User: The target is FAD assembly factor SdhE, from Alphaproteobacteria.

Target sequence: MTQAETQPDAAETRLKRLRFRAWHRGIKEMDIILGSFADKELAGLGADDLDRFEALLEVPDTQLYNWVSGREPVEDAHDHDLFRRICAFEDLSSRI

Starting minibinder: PPIEPEERARRVAEVKRLIDLLRKKYGPNSKYVAKLEEEVMDALSGGDDEDYKAIIAALRRKAQ

Backbone model:
């Protein structure tokens, strides 16, 4: 087992930053949806899905909410299984 | 450079003041505010100046 020199690794730091960004979007409903998803699911995502999640965090909050709520169709670049998982997760989180 | 302990304490105090404002806005038992506090305090432990600025801007926006 290679010793990581007991320093926090880059992957842990990336997950911590993504979780923070997810909780601090600005709209309460989006904060809860993305933040709760990040708390529960981010650590289990592969590298490609982490990249997809990070790309979704770059979308303005109002646009992302329009997509998640179904008011507008999601753009092709984000129309993937991770986005659908987030939408399905929203049903549980919106009751807070 | 690492921040001084006194400055870290001031940053924590300002964040807690803003969290108290959010508790007034959303209720003293809001699970949303409790979760926000957890996340900002964890992020603040790193002492990064840019993280602190982002935290404060986000909390001030939410408290309006």
């Amino acid at each position: 087992m290679t010793q990581a020199e007991t320093q926090p690794d880059a992957a842990e730091t990336r997950l911590k930053r993504l979780r923070f960004r997810a909780w601090h979007r600005g709209i309460k409903e989006m904060d809860i949806i993305l933040g709760s998803f990040a708390d529960k699911e981010l650590a289990g995502l592969g590298a490609d899905d982490l990249d997809r999640f990070e790309a979704l965090l770059e979308v303005p909050d109002t646009q992302l909410y329009n997509w998640v709520s179904g008011r507008e169709p999601v753009e092709d670049a984000h129309d993937h299984d991770l986005f659908r998982r987030i939408c399905a997760f929203e049903d549980l989180s919106s009751r807070i | 450079p690492p921040i001084e302990p006194e400055e870290r304490a001031r940053r924590v105090a300002e964040v807690k003041r803003l969290i108290d404002l959010l508790r007034k806005k959303y209720g003293p038992n809001s699970k949303y505010v409790a979760k926000l506090e957890e996340e900002v305090m964890d992020a603040l432990s790193g002492g990064d100046d840019e993280d602190y600025k982002a935290i404060i801007a986000a909390l001030r926006r939410k408290a309006q």

Advisor: Nothing here comes from an assay; all structures and effects on binding are a model's predictions.

User: Binder Asp42, in helix 2, forms a salt bridge with target Lys16. How would D42E change the interaction with the target?

Advisor: It likely wouldn't change predicted binding. Glutamate keeps the negative charge on a longer side chain, which may be why it is tolerated, but the variant's placement is too uncertain to assign contacts. The starting design remains the incumbent.

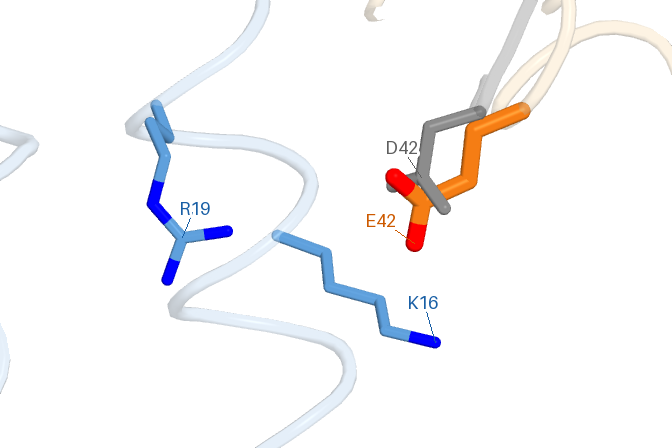
D42E beside target Lys16 and Arg19, with the old side chain gray, the new one orange and target residues blue. Throughout, dashed lines are the polar contacts of just the one model drawn; the text goes by what most predictions agree on, which may be fewer bonds.

User: Binder Ala58, in helix 3, just grazes target His24. Does A58L hurt or help binding?

Advisor: It hurts, according to the prediction. No reliable bound arrangement emerges, so it is only an inference that leucine is too bulky for the space beside His24. Alanine stays.

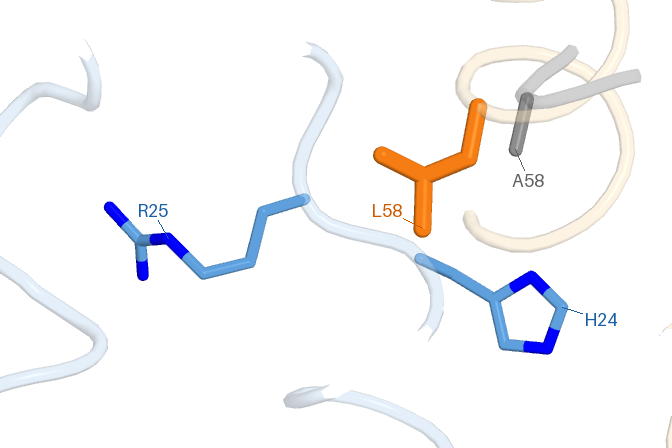
A58L with target His24 and Arg25.

User: Binder Val40, in helix 2, lightly brushes target Phe20 and His24. Does the V40S variant retain less affinity than the incumbent?

Advisor: No, it is predicted to hold more. Ser40 forms a hydrogen bond with target His24. The gain probably comes from trading marginal nonpolar contact for a hydroxyl that can pair with a histidine ring nitrogen. V40S is carried forward.

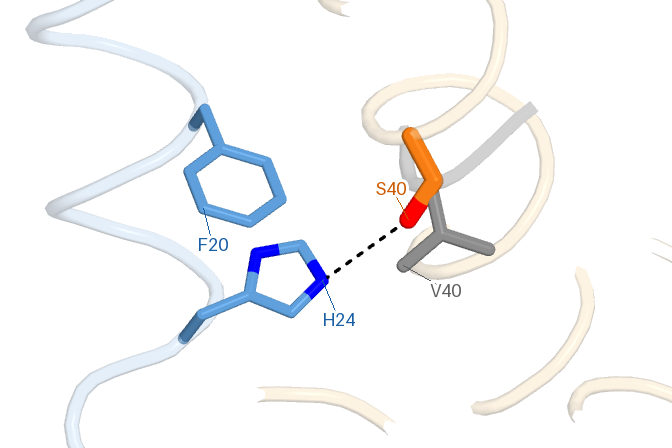
V40S with target Phe20 and His24.

User: Binder Tyr32, in helix 2, rests against target Lys28 and Asp31 and hydrogen-bonds to that aspartate. Does Y32F leave binding intact?

Advisor: No, it impairs predicted binding, and the variant cannot be placed with confidence. Phenylalanine keeps the ring but lacks the hydroxyl, which suggests that the bond to Asp31 matters. Tyrosine is retained.

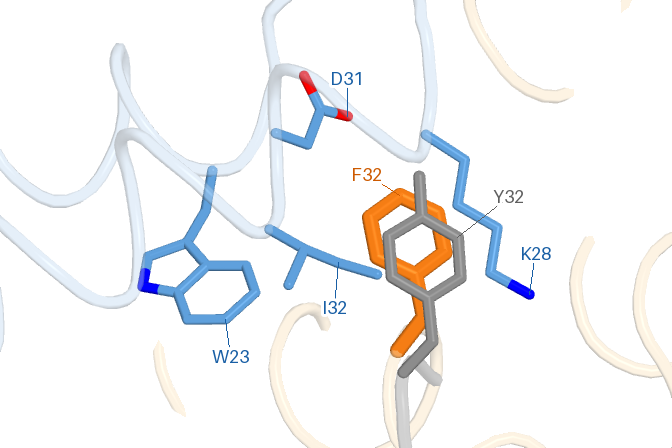
Y32F with target Trp23, Lys28, Asp31 and Ile32.

User: In the incumbent, binder Asp42 lies against target Lys16 and makes a salt bridge with target Arg19. Is binding lost with D42Q?

Advisor: No, it is expected to be preserved. Neutral Gln42 makes no consistent contact with the target, so the aspartate's salt bridge seems to contribute little overall. The incumbent stands.

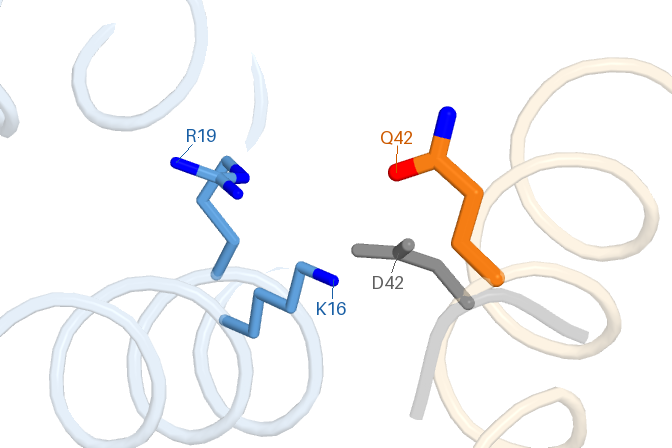
D42Q with target Lys16 and Arg19.

User: I'm thinking about Y32D, replacing the binder tyrosine that contacts target Lys28 and bonds to Asp31. Worth it?

Advisor: Probably not; binding is predicted to fall sharply. There is no dependable bound structure to inspect, but aspartate removes the aromatic surface and would bring a negative charge near target Asp31. Both could contribute. The mutation is dropped.

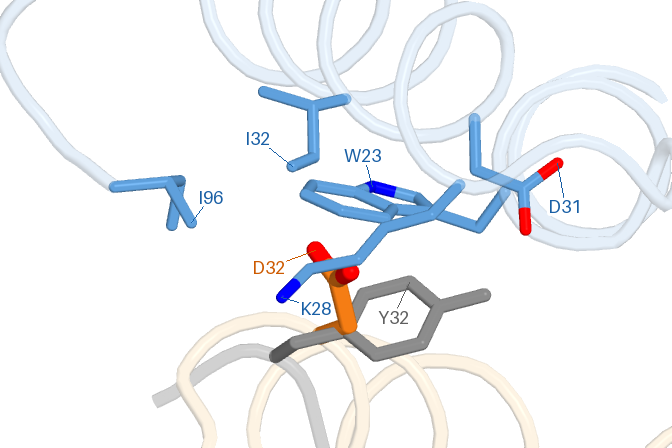
Y32D overlaid on the earlier design's pose, near target Trp23, Lys28, Asp31 and Ile32.

User: Binder Glu39, in helix 2, forms a salt bridge with target Arg19 and leans on Trp23, but also sits near the target's like-charged Asp39. How would E39L change the interaction?

Advisor: The model suggests it would leave binding about the same. Leu39 nestles against target Arg19, Trp23 and His24, and binder Lys62 gains a hydrogen bond to the backbone of target Gly26. These contacts and the relief from repulsion may merely offset the lost salt bridge and the cost of fitting leucine in. The incumbent is unchanged.

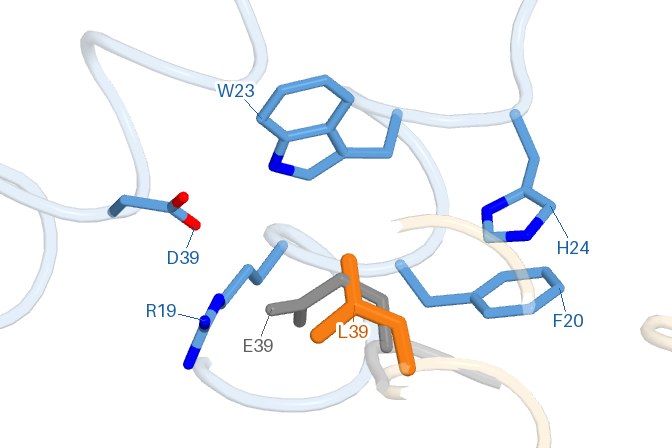
E39L with target Arg19, Phe20, Trp23, His24 and Asp39.

User: Back at binder Tyr32, with its contacts to target Lys28 and Asp31, does Y32R hurt or help?

Advisor: It hurts predicted binding badly, and leaves the binder's placement uncertain. Arginine could in principle pair with Asp31, but it would also approach positive Lys28. With either charge faring far worse than tyrosine, and phenylalanine costing less, this site appears to favor both the ring and its hydroxyl. Tyr32 stays.

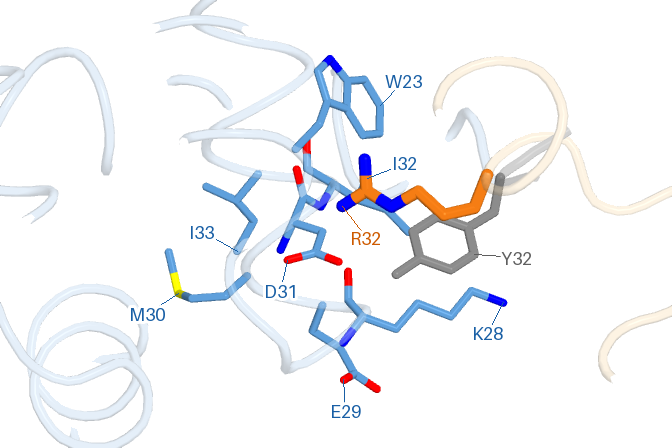
Y32R overlaid on the earlier design's pose, near target Trp23 and Lys28 through Ile33.

User: Binder Glu39 still pairs with target Arg19 and touches Trp23, close to target Asp39. Does the E39S variant retain less affinity than the incumbent?

Advisor: No, its computed affinity is far higher. Ser39 simply sits against target Trp23, so its contacts alone don't explain the size of the gain. Removing repulsion from target Asp39 may help, but leucine removes it too without benefit, so serine's small size or polarity probably matters as well. E39S joins V40S in the incumbent.

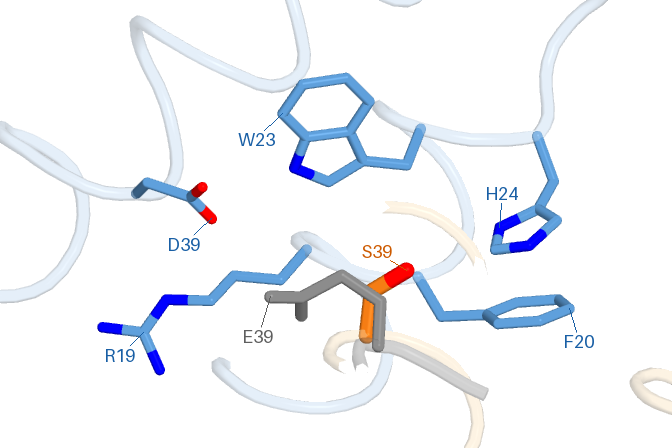
E39S with target Arg19, Phe20, Trp23, His24 and Asp39.

User: Binder Arg61, in helix 3, has only glancing contact with target His24. Does R61W leave binding intact?

Advisor: Yes, predicted binding is essentially untouched. Trp61 only skims target Gly26. The position seems too peripheral for a large ring to bury useful surface, and the mutation is not adopted.

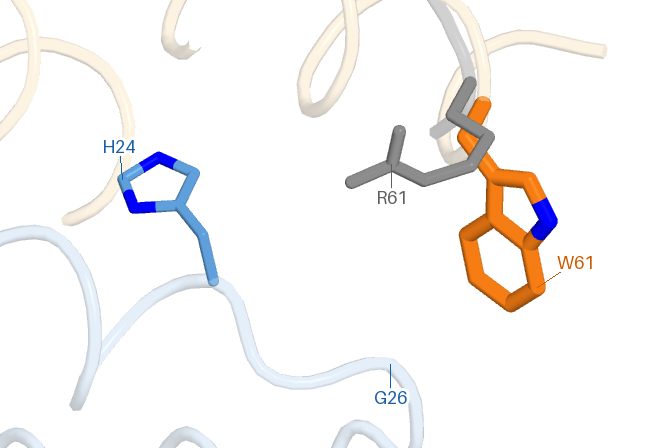
R61W with target His24 and Gly26.

User: Binder Ala43, in helix 2, sits against target Phe20. Is binding lost with A43L?

Advisor: No, a gain is predicted. Leu43 keeps the Phe20 contact and also reaches target Lys16 and Arg17, probably filling space that alanine leaves open between the ring and their long hydrocarbon stems. Elsewhere, the backbone of binder Leu36 gains a hydrogen bond to target His24, and binder Glu38 settles against target Arg19 in a salt bridge. A43L becomes part of the incumbent.

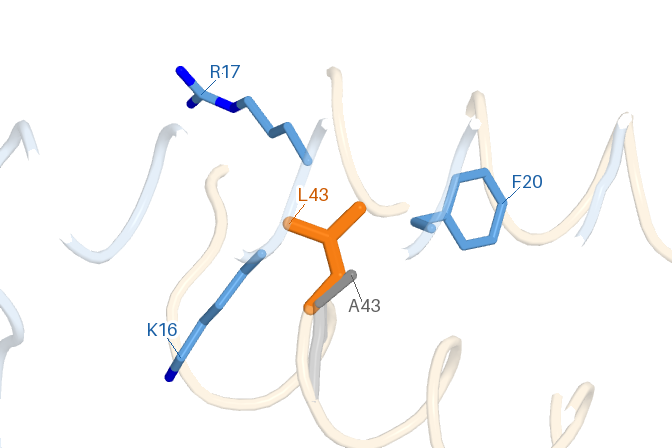
A43L with target Lys16, Arg17 and Phe20.

User: Binder Ile55 also contacts target Phe20, from helix 3. Is I55D worth making?

Advisor: Probably not; a large drop in binding is predicted. Asp55 still touches Phe20 and forms a salt bridge with target Arg17, while binder Asp48 loses its own bridge to that arginine. Binder Tyr32 gains contact with target Trp23, but the links from binder Leu36's backbone to target His24 and from binder Ser39 to target Arg19 disappear. The likely cost is pulling a charge out of water to sit against a nonpolar ring. Isoleucine stays.

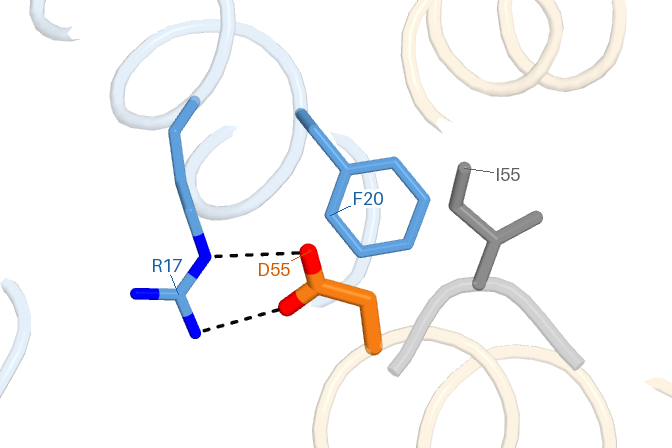
I55D with target Arg17 and Phe20.

User: Binder Glu38, in helix 2, lies along target Arg19 and pairs with its charge. How would E38R change the interaction?

Advisor: It likely wouldn't change modelled binding. Arg38 finds no stable partner on the target. Binder Ser39 and Asp42 both let go of target Arg19, and Asp42 also leaves target Lys16, while Ser39 gains a hydrogen bond to target His24. That bond may compensate, or these charge pairs may be worth little. The incumbent holds.

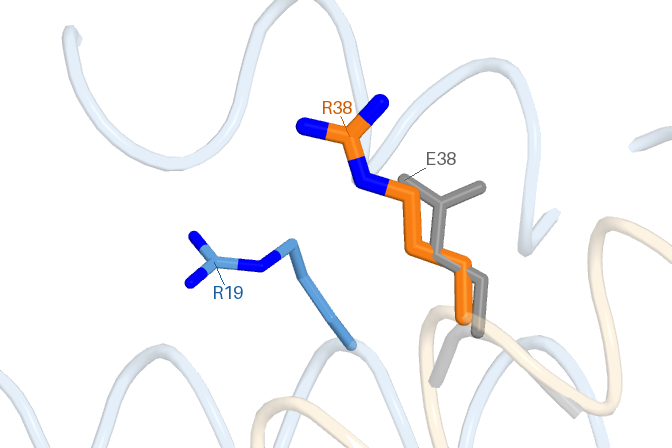
E38R with target Arg19.

User: Binder Asp48, in a loop, has a salt bridge to target Arg17. Does D48S hurt or help?

Advisor: Neither, by the prediction. Ser48 hardly reaches Arg17. Binder Asp51 also pairs with that arginine in the incumbent, which may make the loop's charge dispensable. The mutation is not carried forward.

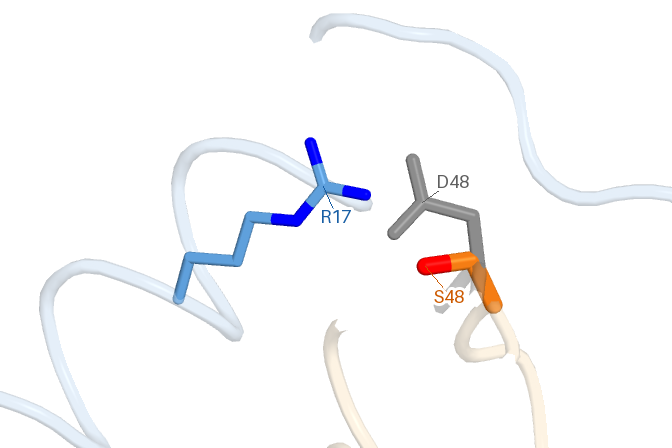
D48S with target Arg17.

User: D48Q replaces the same binder aspartate, the partner of target Arg17, with a longer neutral side chain. Does this variant retain less affinity than the incumbent?

Advisor: No, it is predicted to retain about the same. Gln48 makes only faint contact with Arg17, and binder Asp51 no longer packs closely against that residue. Two tolerated neutral replacements suggest that the loop's salt bridge is optional. The incumbent keeps Asp48.

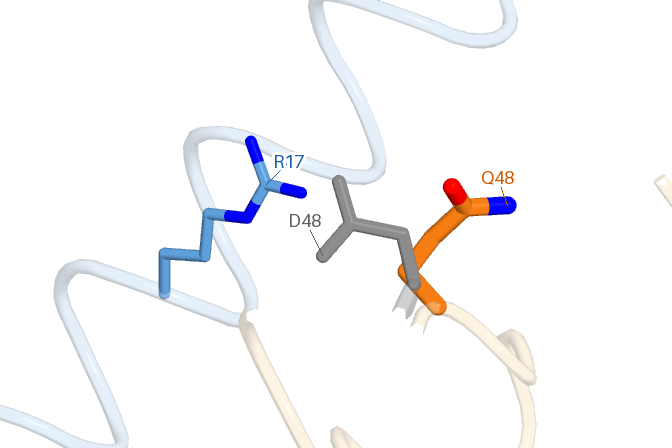
D48Q with target Arg17.

User: Binder Asp42 touches target Lys16 and pairs with target Arg19. Is binding lost with D42A?

Advisor: No, it is preserved in the model. Ala42 scarcely meets Lys16, and binder Glu38 and Ser39 lose their contacts with Arg19, including the Glu38 salt bridge. Since glutamate, glutamine and alanine are all tolerated, position 42 probably bears little of the load. The incumbent stays as it is.

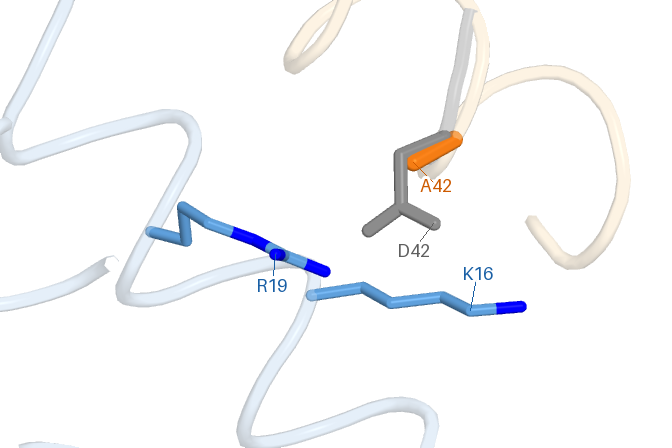
D42A with target Lys16 and Arg19.

User: Binder Ala58 now fits against target Phe20 and His24. I'm considering A58W. Worth it?

Advisor: Probably not; binding is expected to fall. Trp58 touches His24 and hydrogen-bonds to its backbone, but gives up Phe20. Binder Lys62 also loses its contact with target His24 and its salt bridge to target Asp31. As with leucine here, bulk seems to disturb a close fit, so alanine is kept.

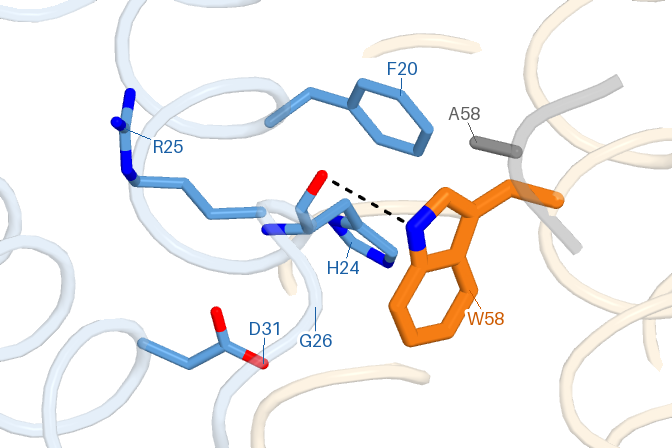
A58W with target Phe20, His24, Arg25, Gly26 and Asp31.

User: Binder Leu36, in helix 2, presses against target Trp23 and His24, and its backbone hydrogen-bonds to that histidine. How would L36F change the interaction?

Advisor: It would weaken it, the model predicts. Phe36 still touches His24 but loses the hydrogen bond and the Trp23 contact, and binder Ser39 comes away from target Arg19 and Trp23. The larger, rigid ring probably keeps this stretch of helix from seating closely. Leucine remains.

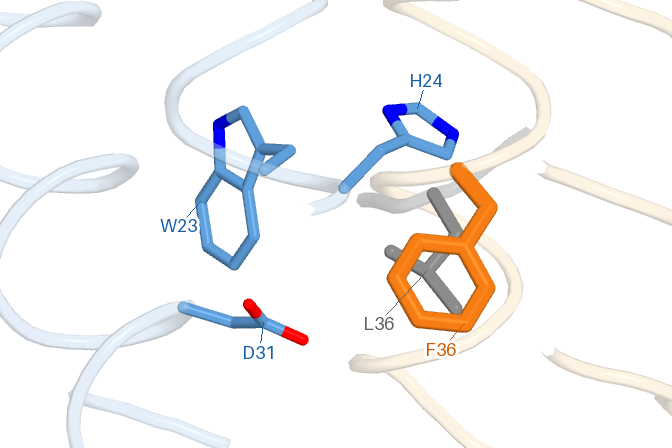
L36F with target Trp23, His24 and Asp31.

User: Binder Tyr26, in helix 1, only just reaches target Lys28. Does Y26E leave binding intact?

Advisor: Yes, computed binding is essentially unchanged. Glu26 forms a salt bridge with Lys28, but at the rim of an interface such a pair may offer little over contact with water. The mutation is not adopted.

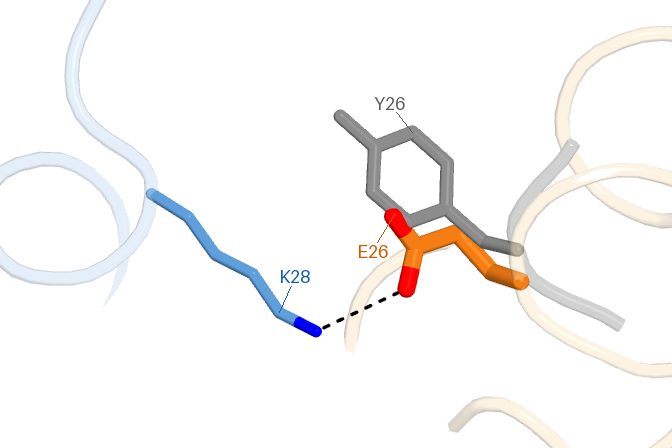
Y26E with target Lys28.

User: Which design ranks highest overall?

Advisor: The variant carrying E39S, V40S and A43L, all in helix 2. Its predicted binding is far better than the starting design's, and its interface is modelled with confidence.

Its sequence: PPIEPEERARRVAEVKRLIDLLRKKYGPNSKYVAKLEESSMDLLSGGDDEDYKAIIAALRRKAQ

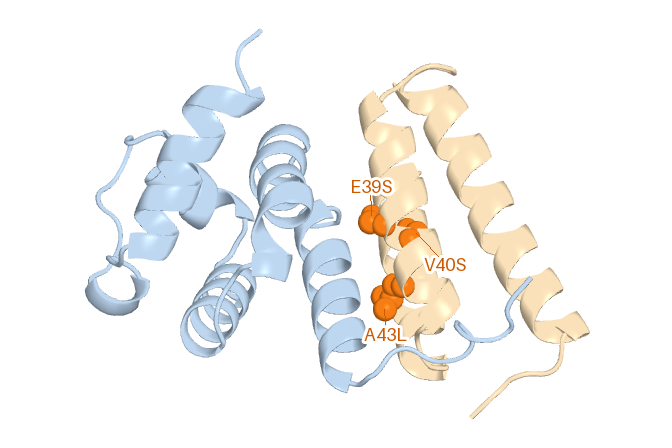
The whole final complex, with the target pale blue, the binder pale orange and the side chains changed by E39S, V40S and A43L as orange spheres.

User: What does this target want from a binder?

Advisor: The predictions favor a close fit of binder helices 2 and 3 around target Phe20, Trp23 and His24. On the binder, that means aliphatic side chains at Leu36, Leu43 and Ile55, a small polar residue at Ser39, a hydroxyl at Ser40 to bond with target His24, and a compact Ala58. Binder Tyr32 appears to need both its ring and its hydroxyl beside target Lys28 and Asp31.

Salt bridges at binder positions 26, 38, 42 and 48 can individually come or go with little predicted effect, and a large ring at 61 adds no clear benefit. The predictions argue against replacing binder Tyr32, especially with a charged residue, putting an acid at 55 against target Phe20, or adding bulk at 36 or 58.